The target is the NIF system FeS cluster assembly NifU C-terminal domain-containing protein.

Target sequence: MQDKVKDVLDKVRPYLVRDGGNVELVGIEGGTVKVKLVGACAGCPHSQMTLKNGIEKILKQEIPEVTEVVAV

Starting nanobody, numbered sequentially rather than by an antibody scheme: QVQLQESGGGLVQAGGSLRLSCAASGSTDRIDEVGWYRQAPGKEREQVAGIRSDGSTDYADSVKGRFTISRDNDTVYLQMNSLKPEDTAVYYCAALIVGDSVDEPFERYWGQGTQVTVSS

The predicted pose of the binder on its target:
Amino acid sequence: MQDKVKDVLDKVRPYLVRDGGNVELVGIEGGTVKVKLVGACAGCPHSQMTLKNGIEKILKQEIPEVTEVVAV
Amino acid sequence: QVQLQESGGGLVQAGGSLRLSCAASGSTDRIDEVGWYRQAPGKEREQVAGIRSDGSTDYADSVKGRFTISRDNDTVYLQMNSLKPEDTAVYYCAALIVGDSVDEPFERYWGQGTQVTVSS
């Protein structure tokens, strides 16, 4: 599961980097994927939530074993 | 396609107020969040406020209590009170759309920016 999560995040990352942000995989426990939004994405918690929810949607689509994504 | 047009910038003395407007047009029903950003000369662009489609809002610590983001239909406002010289920047609005596939996970559209200058 970790390799699939990394592959999906690598596909998403260019869209965040274009706008001055990035995403880091922090860890995976069960079906929970922990990510950290950095750069311009980190300055406003509301944008972090919107971006986290978008990442969660995509990860669940690509990896059925993912049950939630949390931003740390 | 989303187009954004900022207005309301200008020159103001410290302690003063300005209200910025961001008029959105095009596929505005797809927008998940509108944010206000600013960039001062020689600095990186930073988000100062955001408003989601459900109406929830948030602010950077540097502007909490002074700035208020709000929305009326397709126009988003930033009320800036108690302005300081440090708030001098070009202010941009941006629309964020969360996509449906890994091949296009996000779309972000930027306005042209409006200058805010706060003199001491």

All structures and binding changes described here are predictions from a computational model, and none has been measured.

Does R52P reduce the binder's affinity for the target? No, predicted affinity stays about the same. In the starting design, which is the first template, Arg52 of CDR2 lies against the target's His46 and Met49 and makes a hydrogen bond to His46 involving the backbone. Proline only grazes His46 and Thr50. The binder's Glu33 also stops packing against those residues, while its Asp58 gains contact with the target's Cys44. Since so different a side chain does about as well, arginine may contribute little overall. The template is unchanged.

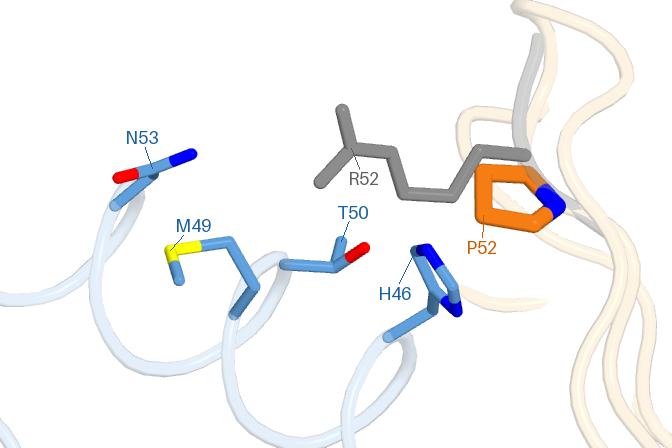
R52P near the target's His46, Met49, Thr50 and Asn53, with the old side chain in gray, the new one in orange and target residues in blue. Only one of the repeated predictions is pictured each time, with dashes for its possible hydrogen bonds; the description keeps to bonds found in a majority of the models.

How does G99L alter the interaction between binder and target? The predicted interaction is diminished. Gly99, in CDR3, uses its backbone to hydrogen-bond with the target's Lys57, and with leucine there the model cannot place the binder reliably. Glycine allows backbone angles that other residues find costly, so the loop may need that freedom to meet the target's helix. Gly99 stays.

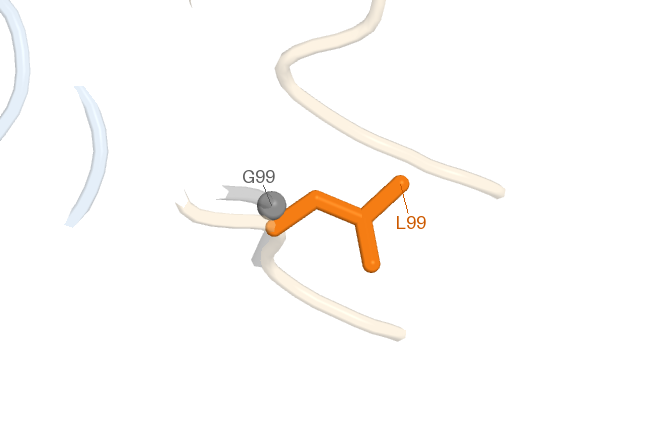
G99L, with no target residue near enough to be drawn.

Is V34M a stronger binder, a weaker one, or no different? It is predicted to be weaker. Val34, in CDR1, has no steady contact with the target, yet methionine leaves the binding mode uncertain. Contacts do not explain this. The position usually points into the nanobody core, where a longer side chain might disturb the support for the loops. The mutation is dropped.

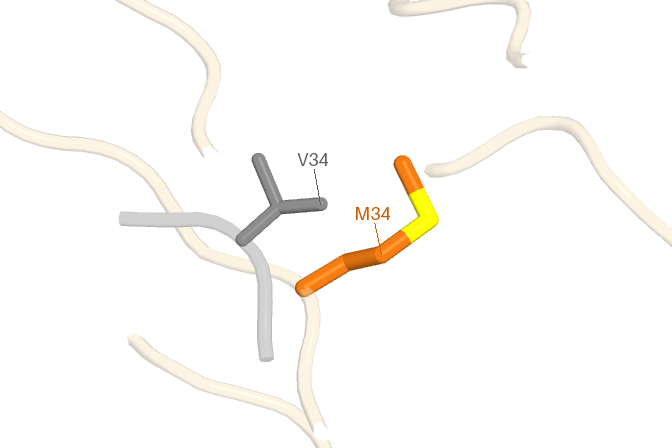
V34M, where the target is too distant for any of its residues to appear.

What is the consequence of Y59K for target engagement? Probably little or none. The binder's Tyr59, in CDR2, only brushes the target's Cys44 and Pro45, and lysine only brushes Cys44. Trading an aromatic ring for a positive charge seems to matter little at the rim of the interface. The template keeps its tyrosine.

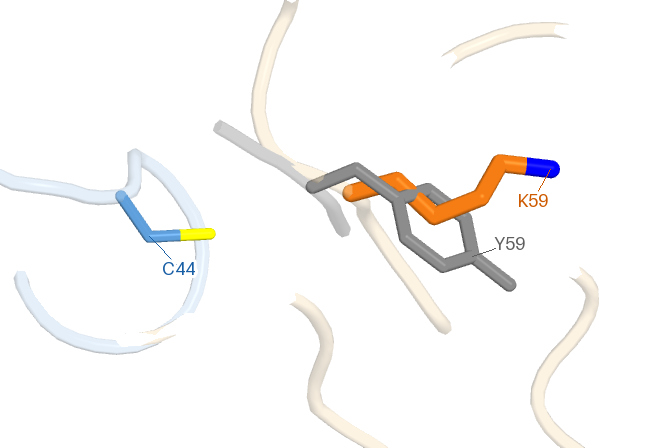
Y59K beside the target's Cys44.

What does L96K do to the interaction with the target? It loosens it greatly in the prediction. Leu96 of CDR3 rests on the target's Thr50 and Leu51, whereas the lysine variant has no dependable modelled position. A likely reason is that this largely nonpolar patch suits a hydrocarbon side chain, and burying a charge there means stripping away its water with little in return. Leucine is retained.

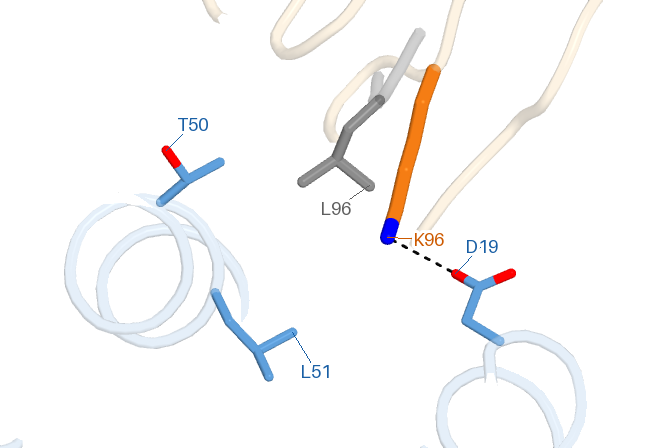
L96K with the target's Asp19, Thr50 and Leu51.

Does S56K lower affinity for the target? No, it raises the predicted affinity. Ser56 in CDR2 hardly reaches the target's His46, while the longer lysine packs against it. The binder's framework residue Gln47 also gains contact with the target's Cys41, although the binder's Leu96 loses Leu51. Lysine can lay its methylene chain along a histidine ring and leave its charge in water, which may account for the gain. S56K is carried forward into the template.

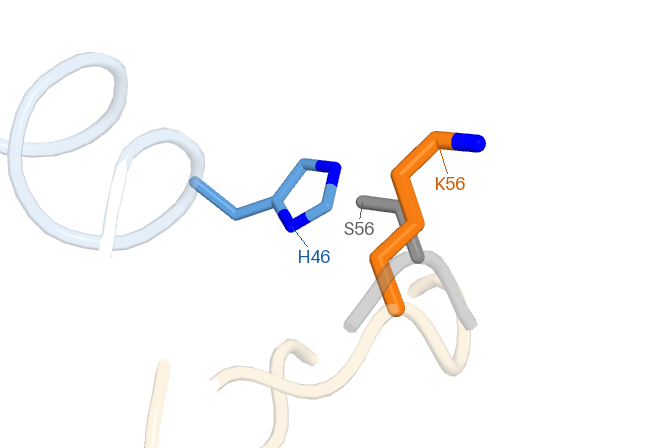
S56K next to the target's His46.

How does D103L change the interaction? The modelled interaction is sharply diminished. Asp103 in CDR3 hydrogen-bonds through its backbone to the target's Tyr15, and the leucine variant yields no trustworthy complex. Leucine has the same backbone groups, so that bond alone does not explain the loss. The aspartate side chain may help shape the loop or keep this part of it facing water. The template stands.

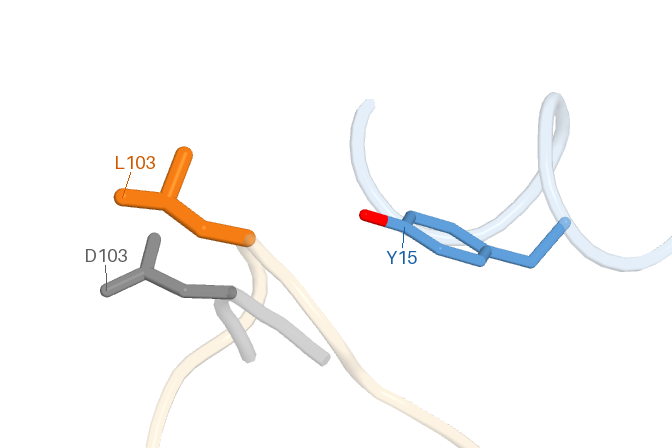
D103L alongside the target's Tyr15.

Where does D58E belong: stronger, weaker or unchanged? Much weaker, by prediction. In the template, Asp58 of CDR2 packs against the target's Cys44 and His46, and hydrogen-bonds to the backbone of His46 and Ser47 as well as to the Ser47 side chain. With glutamate, the model finds no convincing arrangement. Aspartate suits the exposed backbone NH groups at the start of a helix, and an extra methylene probably pushes the same charge out of position. Asp58 is kept.

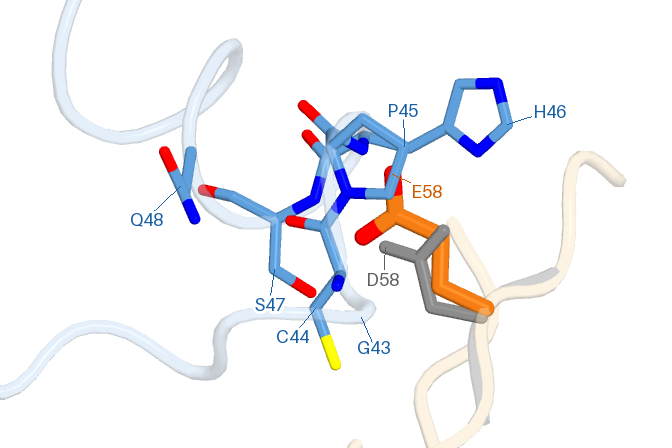
D58E, with the variant laid onto the earlier design's pose, near the target's Gly43 through Gln48.

What follows for target engagement from D58S? Probably weaker engagement. Serine at this CDR2 position still touches the target's His46 but loses the aspartate's hydrogen bonds and its contact with Cys44. The binder's Gln47 also lets go of Cys41, and regained contacts from its Arg52 to Met49 and its Leu96 to Leu51 do not compensate. Taken with the previous round, this suggests that the site needs both a carboxylate and the proper reach. Serine is not adopted.

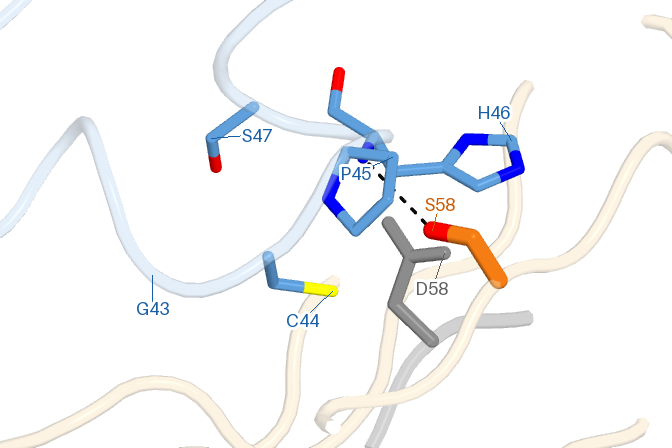
D58S facing the target's Gly43, Cys44, Pro45, His46 and Ser47.

What does R108Y do to the binder's hold on the target? It is predicted to loosen it. Arg108, late in CDR3, lies against the target's Asp19 and forms a salt bridge with it. Once tyrosine takes over, the binder's placement becomes doubtful. A neutral phenol cannot pair charges with a carboxylate, which plausibly explains the decline. Arginine remains in the template.

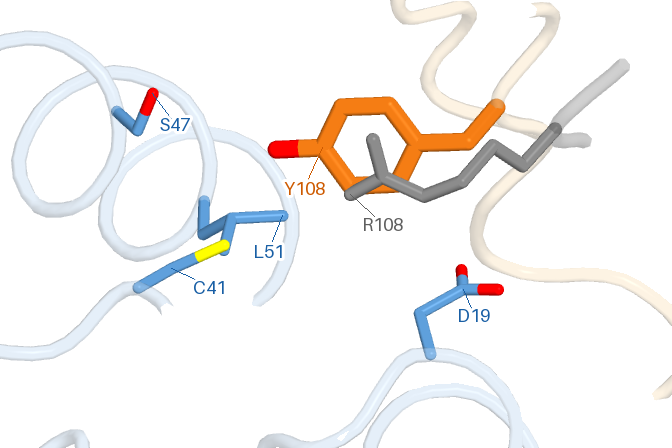
R108Y with the target's Asp19, Cys41, Ser47 and Leu51.

Does R52Q reduce affinity for the target? No, predicted affinity rises a great deal. In the template, Arg52 of CDR2 packs on the target's His46 and hydrogen-bonds to its backbone. Glutamine gives up that bond, keeps the packing and forms a hydrogen bond to the target's Thr50, which the binder's Glu33 releases. A shorter, neutral amide appears to fit this spot well. Proline also removed the charge, on the earlier template, without any benefit, so the new bond may be the important difference. R52Q joins S56K in the template.

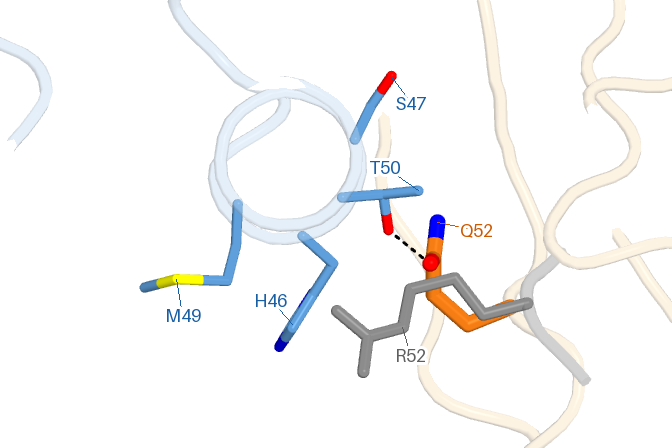
R52Q among the target's His46, Ser47, Met49 and Thr50.

How does T57R affect the interaction? It leaves the predicted interaction essentially unaltered. The binder's Thr57, in CDR2, makes a backbone hydrogen bond to the target's His46, while arginine makes only a glancing contact there. The side chain probably points away from the target, and the lost bond seems to cost little. Threonine stays.

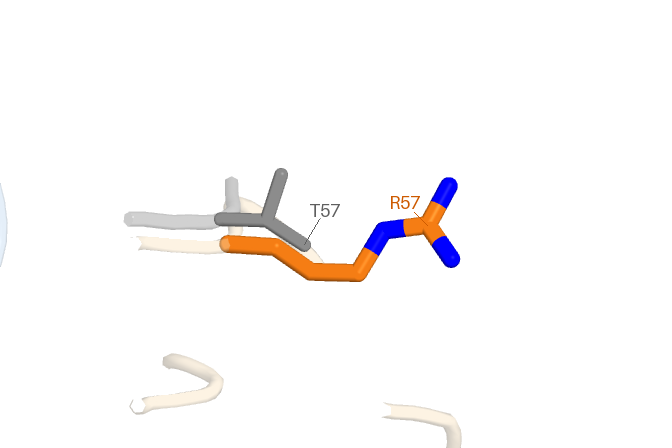
T57R, with no target residue within drawing range.

Does E33A rank as stronger, weaker or the same? The model ranks it as a weaker binder. Glu33 in CDR1 packs against the target's Ser47 and hydrogen-bonds to it, but alanine makes no lasting contact. The binder's Asp58 picks up a hydrogen bond to Ser47, apparently without making up the difference. A methyl group has neither the reach nor the polar atoms to serve this serine. The template keeps Glu33.

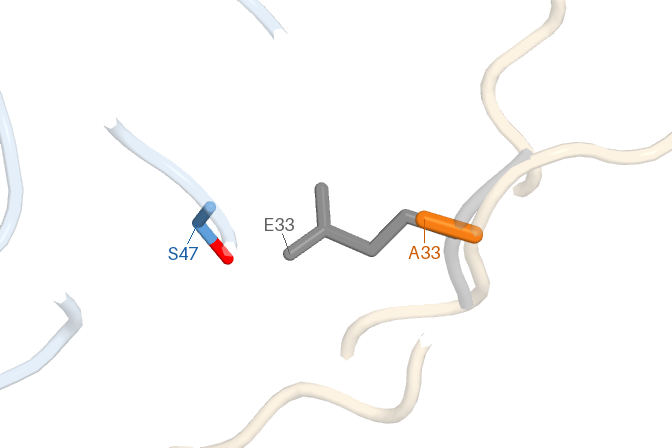
E33A opposite the target's Ser47.

What can be expected of F106S for target engagement? Probably far weaker engagement. Phe106 of CDR3 sits in a hydrophobic groove between target helices, against Leu16, Leu51, Gly54 and Ile55. With serine, no reliable complex emerges. A small polar side chain would leave that groove unfilled, so the ring looks like a main anchor. The mutation is discarded.

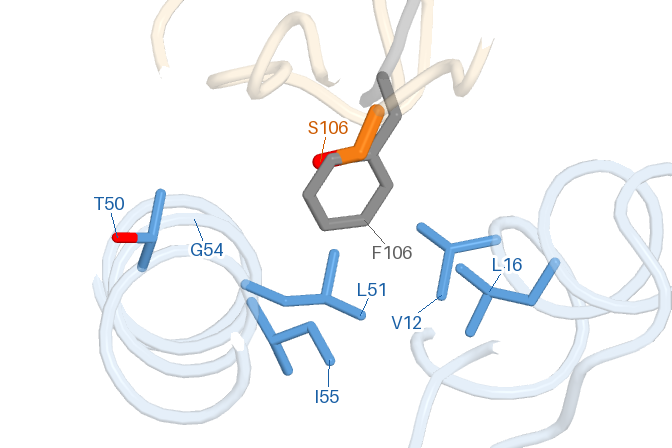
F106S with the target's Val12, Leu16, Thr50, Leu51, Gly54 and Ile55.

What does R108F do to the interaction? It loosens it severely in the model. Phenylalanine at this CDR3 position still lies against the target's Asp19, but the salt bridge is gone. Elsewhere in the binder, Gln47 loses Cys41, Lys56 loses His46, and Asp58 loses its bond to the His46 backbone. Glu33 regains its bond to Thr50 and Leu96 settles on Thr50 and Leu51, yet these do not offset the losses. Both aromatic replacements fare worse than arginine, which points to the positive charge as the useful feature. Arg108 is retained.

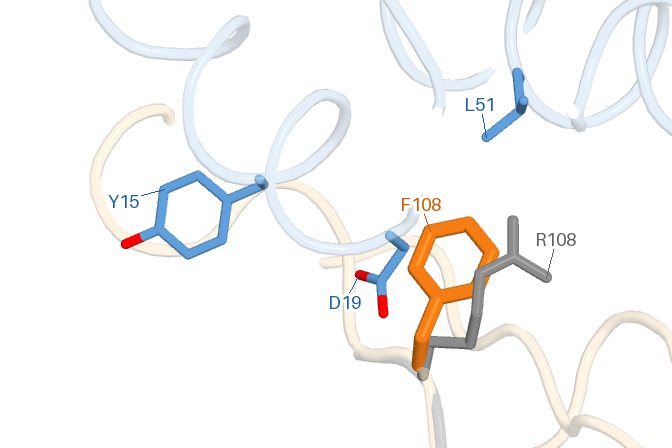
R108F near the target's Tyr15, Asp19 and Leu51.

Does D58E reduce affinity now that the template carries Gln52? Yes, predicted affinity falls steeply. Asp58 in CDR2 now hydrogen-bonds to the target's His46 side chain and to the backbone of His46 and Ser47, while packing on Cys44 and His46. Glutamate again leaves the model unsure where the binder sits. The same result on two templates supports the idea of a strict length requirement. Aspartate stays.

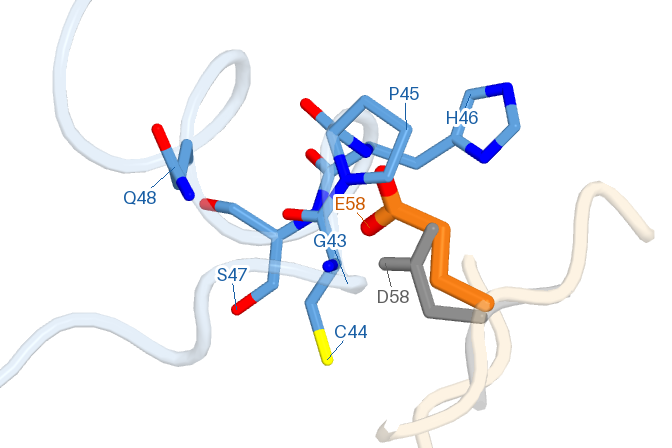
D58E, with the variant superimposed on the earlier design's pose, beside the target's Gly43 through Gln48.

How does D103Y alter the interaction? The computed interaction is greatly diminished. Tyrosine preserves this CDR3 position's backbone hydrogen bond to the target's Tyr15, but other contacts shift. The binder's Gly99 loses its bond to Lys57, its Asp58 loses the bond to the Ser47 backbone, and its Gln47 leaves Cys41. New packing appears from the binder's Asp58, Leu96 and Asp100 to the target's Pro45, Leu51 and Lys57, respectively. As with leucine, the local contact does not explain the drop, and an indirect role for aspartate in holding the loop would fit both results. The template is unchanged.

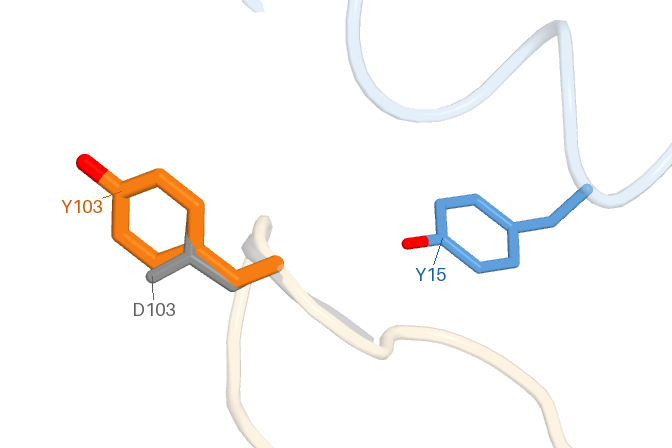
D103Y beside the target's Tyr15.

Is F106V stronger, weaker or no different? It is expected to be a much weaker binder. Valine at this CDR3 position still reaches the target's Leu16 and Leu51 but misses Gly54 and Ile55. The binder's Val98 and Asp100 gain contact with the target's Gly54 and Lys57, and its Gln47 exchanges Cys41 packing for a bond to the Cys44 backbone. Meanwhile the binder's Lys56 loses His46 and its Asp58 loses the Ser47 backbone. Since both serine and valine fall short, the groove seems to need bulk as well as hydrophobicity. Phe106 is kept.

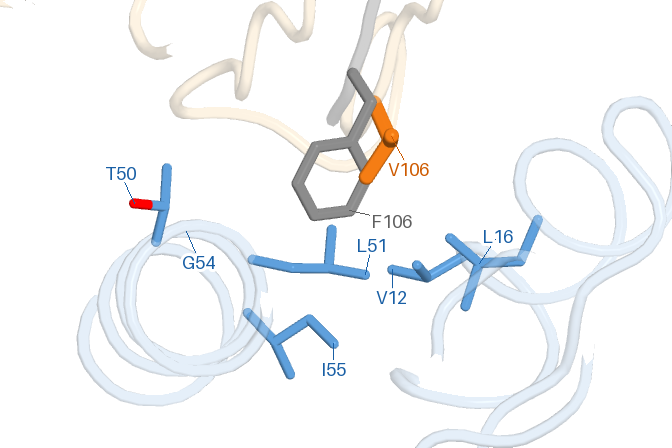
F106V with the target's Val12, Leu16, Thr50, Leu51, Gly54 and Ile55.

The best design overall is R52Q+S56K. It is predicted to bind far better than the starting nanobody, and its modelled interface is moderately confident.

Final sequence: QVQLQESGGGLVQAGGSLRLSCAASGSTDRIDEVGWYRQAPGKEREQVAGIQSDGKTDYADSVKGRFTISRDNDTVYLQMNSLKPEDTAVYYCAALIVGDSVDEPFERYWGQGTQVTVSS

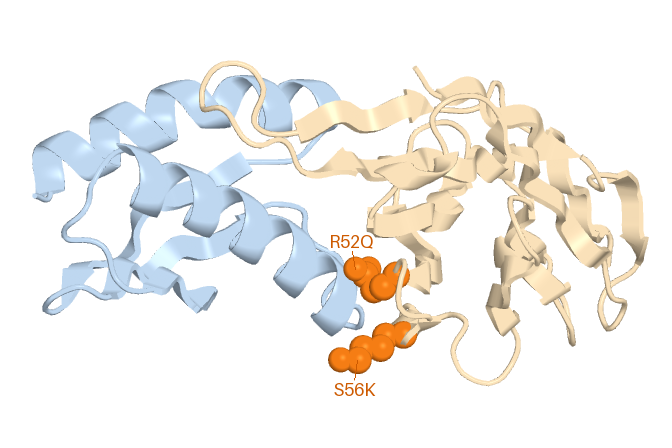
The whole final complex, with the target in pale blue, the binder in pale orange and the side chains changed by R52Q+S56K as orange spheres.

Against this target, the predictions favor a binder that holds two regions. On the target's helical face, they favor a large hydrophobic ring at binder position 106 to span Leu16, Leu51, Gly54 and Ile55, and a positive side chain at 108 to pair with Asp19. The rest of CDR3 does best with glycine at 99, aspartate at 103 and nonpolar leucine at 96. The binder's Val102 and Pro105 add packing on the target's first helix, though neither is tested here.

Around the target's Cys44, His46, Ser47 and Thr50, the predictions favor side chains of well-matched length. Binder position 58 prefers aspartate for the start of the helix, 52 a neutral amide that reaches Thr50, 56 a long side chain such as lysine against His46, and 33 glutamate for Ser47. Positions 57 and 59 tolerate the positive residues tried but gain nothing from them. The predictions argue against shrinking Phe106, replacing Arg108 with an aromatic, lengthening or trimming Asp58, cutting back Glu33, putting a charge at 96, and adding bulk at 34, 99 or 103.